Biochemist: An aspartate sits amid a run of glycines at this site on our target, the Obg domain of the GTPase Obg from Jannaschia sp. The binder is a nanobody, numbered sequentially rather than by an antibody scheme.

The target sequence is: MKFLDLAKVYIRSGAGGGGSVSFRREKYIEYGGPDGGDGGGGGNVYIEVVEGLNTLIDFRYQQHFFAKNGQPGMGKQRTGKDGADIVLRVPAGTEVLEEDQETLIADLEEVGQRICIAKGGNGGFGNLHFKSATNQAPRRANPGQEGVERTIWLRLKLI

The starting nanobody is: QGQLVESGGGLVQPGGSLRLSCADAGDNISKYRMAWYRQAPGKERELVARIRSNGNTGYADFVKGRFTISRDNAKSTLYLQMNSLKPEDTAMYYCARGDSQSSGYDYWGQGTRVTVSA

Modelled complex:
Amino acid sequence: MKFLDLAKVYIRSGAGGGGSVSFRREKYIEYGGPDGGDGGGGGNVYIEVVEGLNTLIDFRYQQHFFAKNGQPGMGKQRTGKDGADIVLRVPAGTEVLEEDQETLIADLEEVGQRICIAKGGNGGFGNLHFKSATNQAPRRANPGQEGVERTIWLRLKLI
Amino acid sequence: QGQLVESGGGLVQPGGSLRLSCADAGDNISKYRMAWYRQAPGKERELVARIRSNGNTGYADFVKGRFTISRDNAKSTLYLQMNSLKPEDTAMYYCARGDSQSSGYDYWGQGTRVTVSA
């Protein structure tokens, strides 16, 4: 036994939002040019060392940590809102391991130390970006990129 | 506002690589959306790649994994790594900057020329 506490957690970064298909409305013109904006990025998942914690007990009963998805793009070239990040707070002396419990991802020793364990997905392109001489009113947009799912272990070392 | 200055263009053989740079000497790019566009002779300007202030990227379909957009916020520099270049990639390449709330771009550099020919 060389550790005080061990917790398994399931994390997921947010997916990006889809791009928008949108067109400007102009007086006396049935179709305006494309103005659909991009989707927002998905939220990241971080692990951060904080003061005042000395166990991993909170992770025994809450094991799922999912950052928020980005919102879809909007008309008037507006980018969708990014999804909120999520932060797992751990004590100093916490090791972060892969699902196998053998591969060390990080050894978190100092208060304020932070790592990104899962990056959010990119937002998709709105139709604004697909205008061309041969297609002045494009009706396509790209979807957002999916987030990353991971299973990891948190291991608090014996002092 | 700063000035966007592109560099790194040139003549290269098919299959070759180039790295484009874009510097903003008067402003910090960290809070902006940044993009690379290109315009071939006789064609319209088209989006190649973009990167948001939070690092999220997007690429046009024709890129097919050959190009990588990145930035170094400490140096206020945007990059485009271009690999496996084809004659169709011959164009003027422009760096663009936009407000974080918009998907459009409203400030542009003068461009750098890339020529891919045997």

Structural biologist: That aspartate is the target's D38, in a site made mostly of loops. Every structure and binding outcome here is computed, not measured.

Biochemist: Each step edits the working design, our best nanobody so far. Take T57I with S103G. T57 in CDR2 hydrogen-bonds to target N122, and S103 in CDR3 to target D38, Q77 and T79. Does the variant stick better?

Structural biologist: No, predicted binding is worse, so we keep the start. No reliable pose emerges. Both edits remove a hydrogen-bonding hydroxyl, and either loss could be responsible.

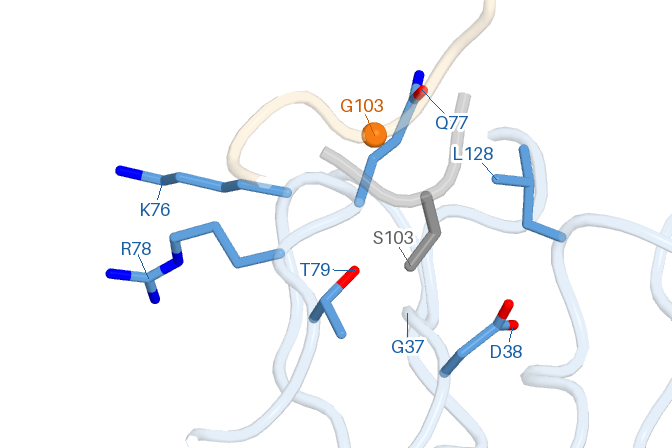
S103G is laid onto the earlier pose near target D38, Q77 and T79, with the old side chain gray, the new residue orange and the target's residues blue. In every panel, a dashed line is a polar contact in that particular model; the text counts only contacts that most of the models share.

Biochemist: Characterise G55F with S102Y. G55 in CDR2 grazes target K119, and the backbone of S102 in CDR3 hydrogen-bonds to target T79.

Structural biologist: Favourable: modelled binding improves, and both edits enter the working design. Y102 keeps the backbone bond and rests against target R78, while F55 still only grazes K119. Aromatic rings pack well against arginine, which may explain the gain, though the edits aren't separated.

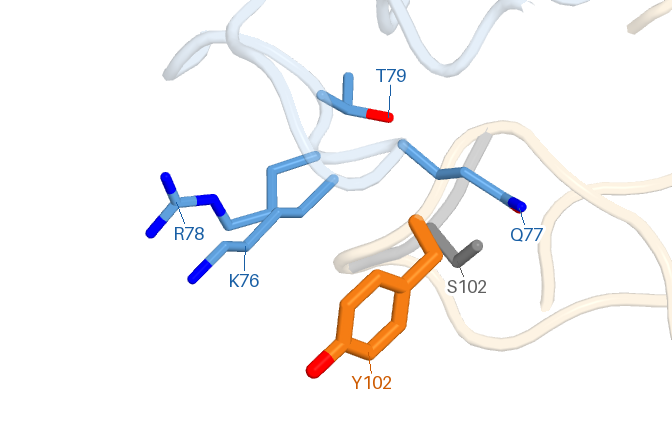
S102Y is shown with target Q77, R78 and T79.

Biochemist: What's the verdict on R52Q with Y105N? R52 in CDR2 forms a salt bridge with target D82, and Y105 in CDR3 brushes target H129.

Structural biologist: Unfavourable, with weaker predicted binding, so neither stays. Q52 bonds instead to the target backbone at G39 and G123, and N105 has no lasting contact. The pose shifts: binder S53 gains bonds to D82, binder R50 trades its D38 salt bridge for a bond to target N122, and framework L47 leaves target F125 and H129. The new hydrogen bonds apparently can't repay the lost charge pairing and packing.

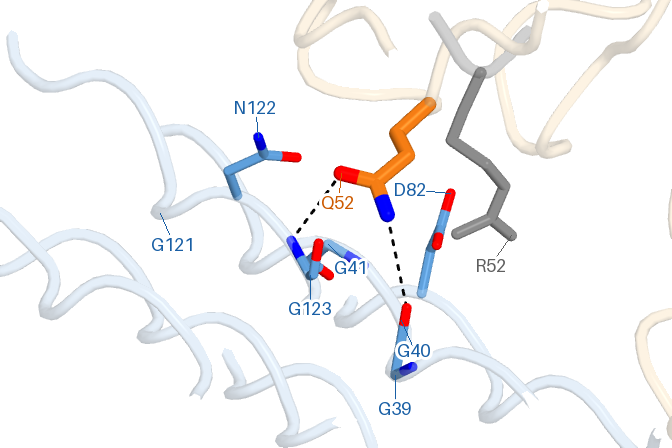
R52Q is shown with target G39, D82 and G123.

Biochemist: Now Y102G with Y105P, replacing the rings against target R78 and near H129. Stronger or weaker?

Structural biologist: Much weaker in the prediction, so both tyrosines remain. There is no dependable pose to inspect. Besides removing the rings, glycine loosens a backbone and proline constrains it, so CDR3 may lose its shape.

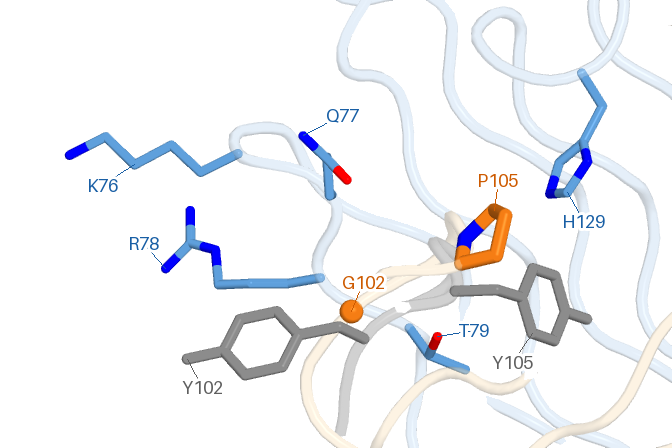
Y102G and Y105P are shown with target R78, T79 and H129.

Biochemist: Q101 pairs backbone to backbone with target T79. S103 nestles against target G37 and D38 while making its hydrogen bonds. Is binding preserved with Q101D and S103T?

Structural biologist: No, it's predicted to fall, and both are dropped. D101 keeps the backbone pairing. T103 adds contact with target L128 and H129, but its side chain no longer bonds to the Q77 backbone. The extra methyl may misalign the hydroxyl, or the new charge at 101 may be unwelcome.

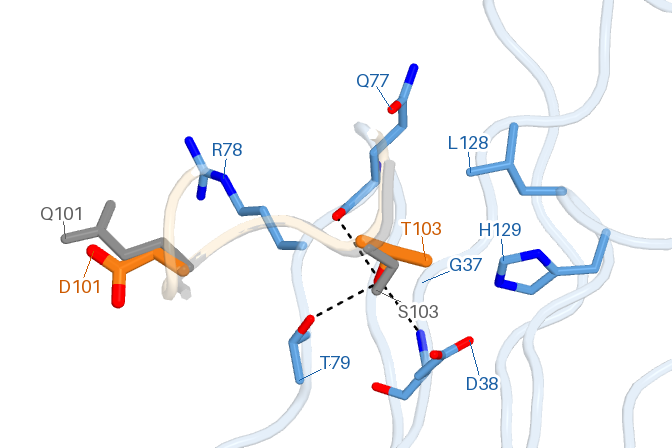
S103T and Q101D are shown with target D38, Q77, T79 and H129.

Biochemist: Estimate the effect of I29F with Y102F. I29 in CDR1 has no stable target contact, while Y102 lies against target R78 and bonds to T79 through its backbone.

Structural biologist: It likely improves binding, by the predictions, and both edits carry forward. F29 also makes no stable contact. F102 lies against target Q77 and R78, though the T79 bond doesn't register here. The ring seems sufficient without its hydroxyl, but an indirect contribution from F29 is possible.

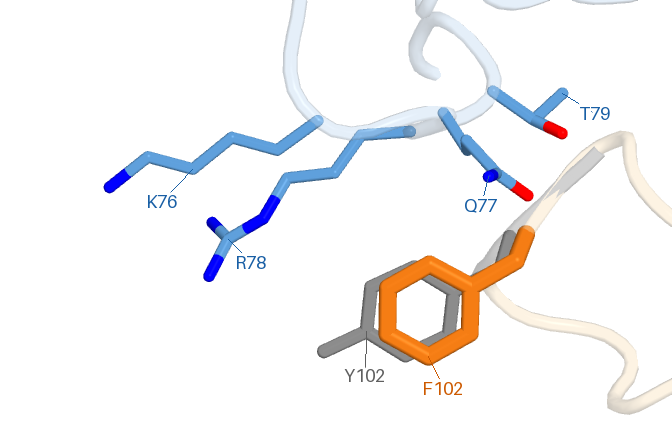
Y102F is shown with target Q77, R78 and T79.

Biochemist: N56 in CDR2 touches target N122 and hydrogen-bonds to it and to the G123 backbone. Does N56D help binding when F102E also replaces the ring against Q77 and R78?

Structural biologist: No, computed binding is far worse, and the working design stands. The pose is uncertain. Losing the ring could hurt, as could placing aspartate, which cannot donate hydrogen bonds as asparagine does, against the target backbone.

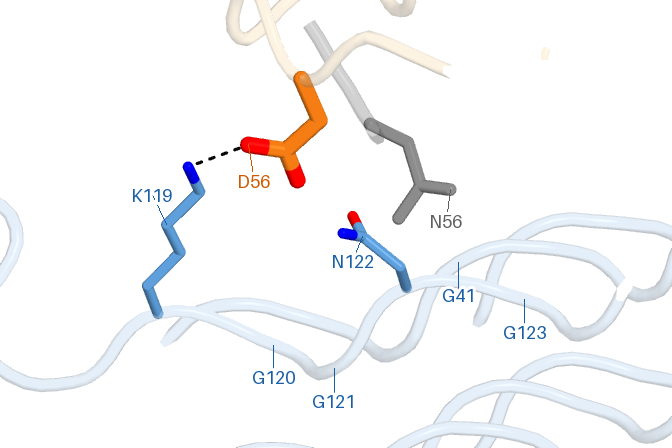
N56D is shown with target K119, N122 and G123.

Biochemist: How would you characterise F55Y with Y59F? These CDR2 residues only skim target K119 and F125, respectively.

Structural biologist: Neutral: predicted binding is about the same, so we keep F55 and Y59. Both contacts remain marginal, which suggests that a hydroxyl has little to do on either ring.

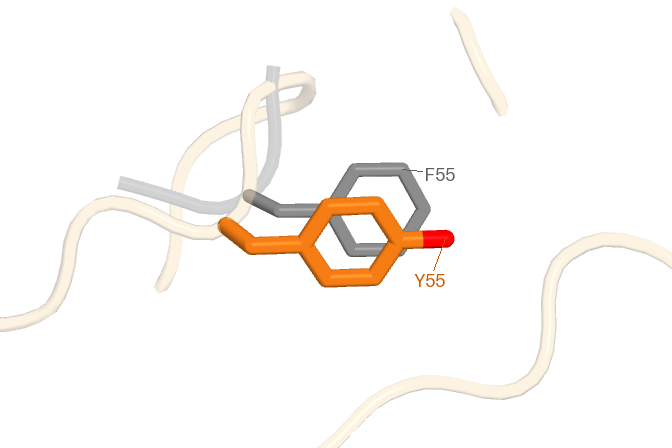
F55Y is shown with no target residue close enough to be drawn.

Biochemist: What's the verdict on T57I with S103G in the current working design? T57 still bonds to target N122, and S103 now has a backbone bond to target H129 alongside its other contacts.

Structural biologist: Very unfavourable, with far weaker modelled binding, so neither is kept. Again the nanobody can't be placed with confidence. The edits adopted since apparently don't compensate for removing these hydroxyls together.

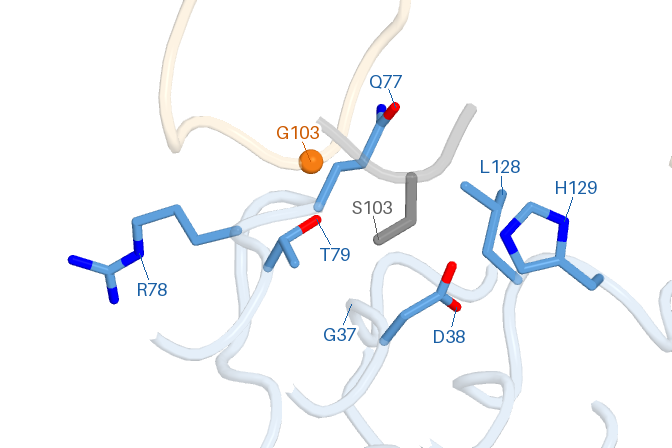
S103G is shown with target D38, Q77, T79 and H129.

Biochemist: Next is R33Q alone. R33 in CDR1 forms a salt bridge with target D38. Stronger or weaker?

Structural biologist: Stronger, as predicted, and Q33 joins the working design. It makes no persistent target contact, so the contacts don't explain the gain. Binder R50 also pairs with D38, and perhaps another arginine there brings crowding or repulsion.

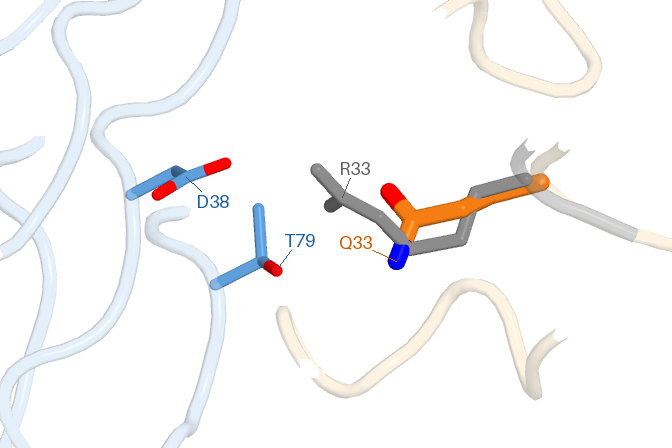
R33Q is shown with target D38 and T79.

Biochemist: Is binding preserved with R52Y and Q101T? R52 pairs with target D82, and Q101 with the backbone of target T79.

Structural biologist: No, it's predicted to drop sharply, and both are set aside. No convincing pose appears. Threonine could in principle keep a backbone bond, whereas tyrosine can't form a salt bridge, so I suspect position 52 without being able to isolate it.

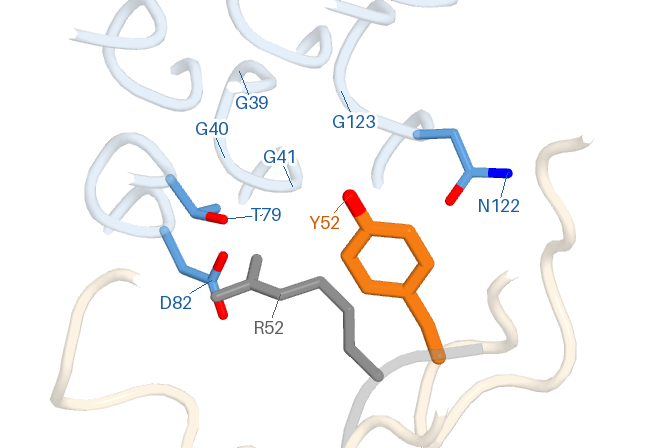
R52Y is shown with target G39, D82 and G123.

Biochemist: Estimate whether S103R with Y105S improves, impairs or maintains binding. S103 is tucked against target G37 and D38, and Y105 just reaches target H129.

Structural biologist: It's expected to impair binding severely, so nothing carries forward. Without a trustworthy pose, I can only infer that arginine is too large for the serine's niche. Losing the Y105 ring may add to the cost.

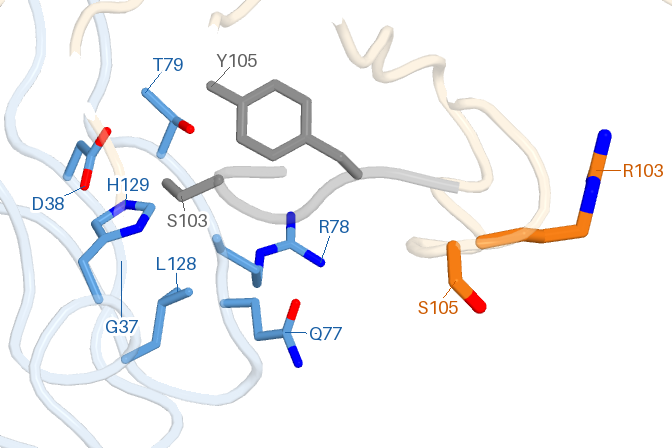
S103R and Y105S are laid onto the earlier pose near target D38, Q77, T79 and H129.

Biochemist: G58 and Y59 in CDR2 both lightly touch target F125. Does G58S with Y59L make the nanobody stick better?

Structural biologist: No, modelled binding is much worse, and we keep neither. Yet S58 gains a bond to the target's G123 backbone and presses against F125, while L59 keeps a light touch. Those contacts don't account for the loss. Position 58 may need glycine's backbone freedom, or 59 an aromatic ring.

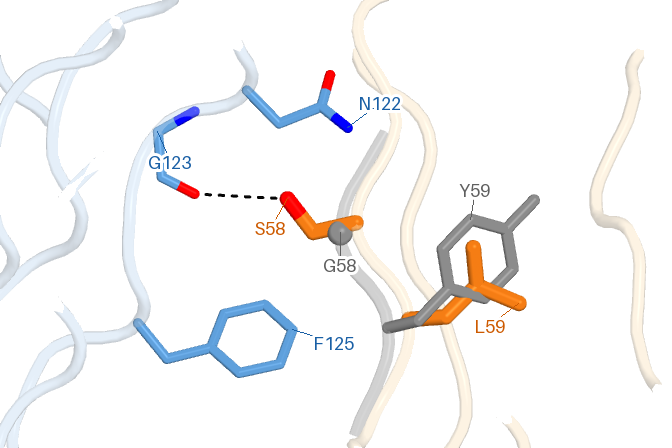
G58S and Y59L are shown with target N122, G123 and F125.

Biochemist: Characterise N54G with N56S. In CDR2, N54 hydrogen-bonds to target D82, and N56 to target N122 and G123.

Structural biologist: Neutral: computed binding is essentially unaltered, and the asparagines stay. G54 only grazes target N44 and D82, while S56 keeps just the G123 backbone bond. The lost bonds may be worth little more than bonds to water.

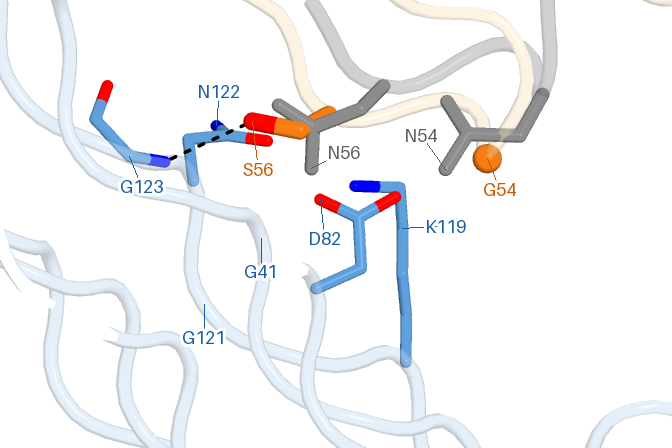
N56S and N54G are shown with target D82, N122 and G123.

Biochemist: And the verdict on T57S? T57 bonds to target N122 through both backbone and side chain.

Structural biologist: Neutral, with predicted binding about level, so T57 remains. S57 retains only the backbone bond, suggesting that threonine's methyl and side-chain bond contribute little.

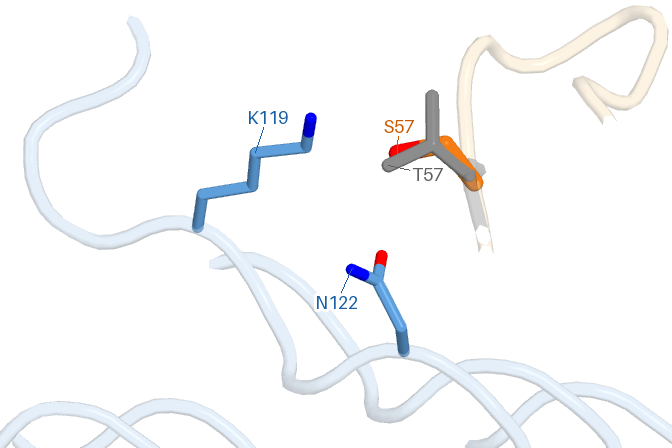
T57S is shown with target K119 and N122.

Biochemist: Consider Y59N with S103D. Y59 brushes target F125, while S103 bonds to target D38, Q77 and T79. Stronger or weaker?

Structural biologist: Far weaker by prediction, so neither is adopted. The pose is unresolved, but a carboxylate beside D38 would plausibly be repelled. Removing the ring at 59 could also matter.

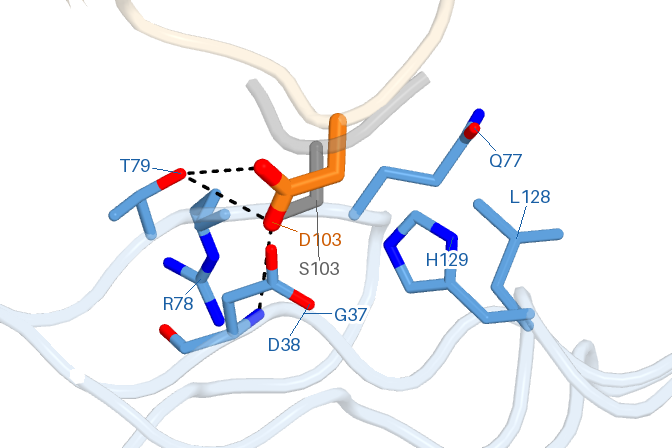
S103D is shown with target G37, D38, Q77 and T79.

Biochemist: Which design ranks best overall?

Structural biologist: The one carrying I29F, R33Q, G55F and S102F. It is predicted to bind far better than the start, with moderate confidence in its interface.

Its sequence is: QGQLVESGGGLVQPGGSLRLSCADAGDNFSKYQMAWYRQAPGKERELVARIRSNFNTGYADFVKGRFTISRDNAKSTLYLQMNSLKPEDTAMYYCARGDSQFSGYDYWGQGTRVTVSA

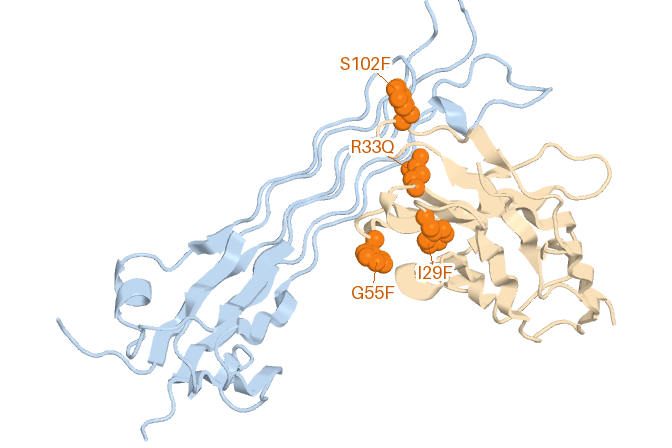
The final complex has the target in pale blue and the binder in pale orange, with side chains that differ from the start as orange spheres.

Biochemist: So what does this target want from a binder?

Structural biologist: In CDR3, the predictions favour an aromatic ring at 102 against target Q77 and R78, a small serine at 103 bonding to target D38 and T79, and backbone pairing from 101. In CDR2, they favour arginines at 50 and 52 facing target D38 and D82, with small, neutral polar residues at 56 and 57 along target N122 and G123. At 33, they prefer glutamine to arginine.

The framework contributes too, with E44 against target S132 and A133, L47 against F125 and H129, and D61 paired with R140, although those binder positions, like 50, are never varied.

Binder positions 54 and 55 appear more forgiving. Mostly on the evidence of paired edits, the predictions favour keeping G58 and the rings at 59 and 105, and avoiding acidic residues at 56 and 102, the loss of R52's charge, or anything larger, charged or lacking a hydroxyl at 103.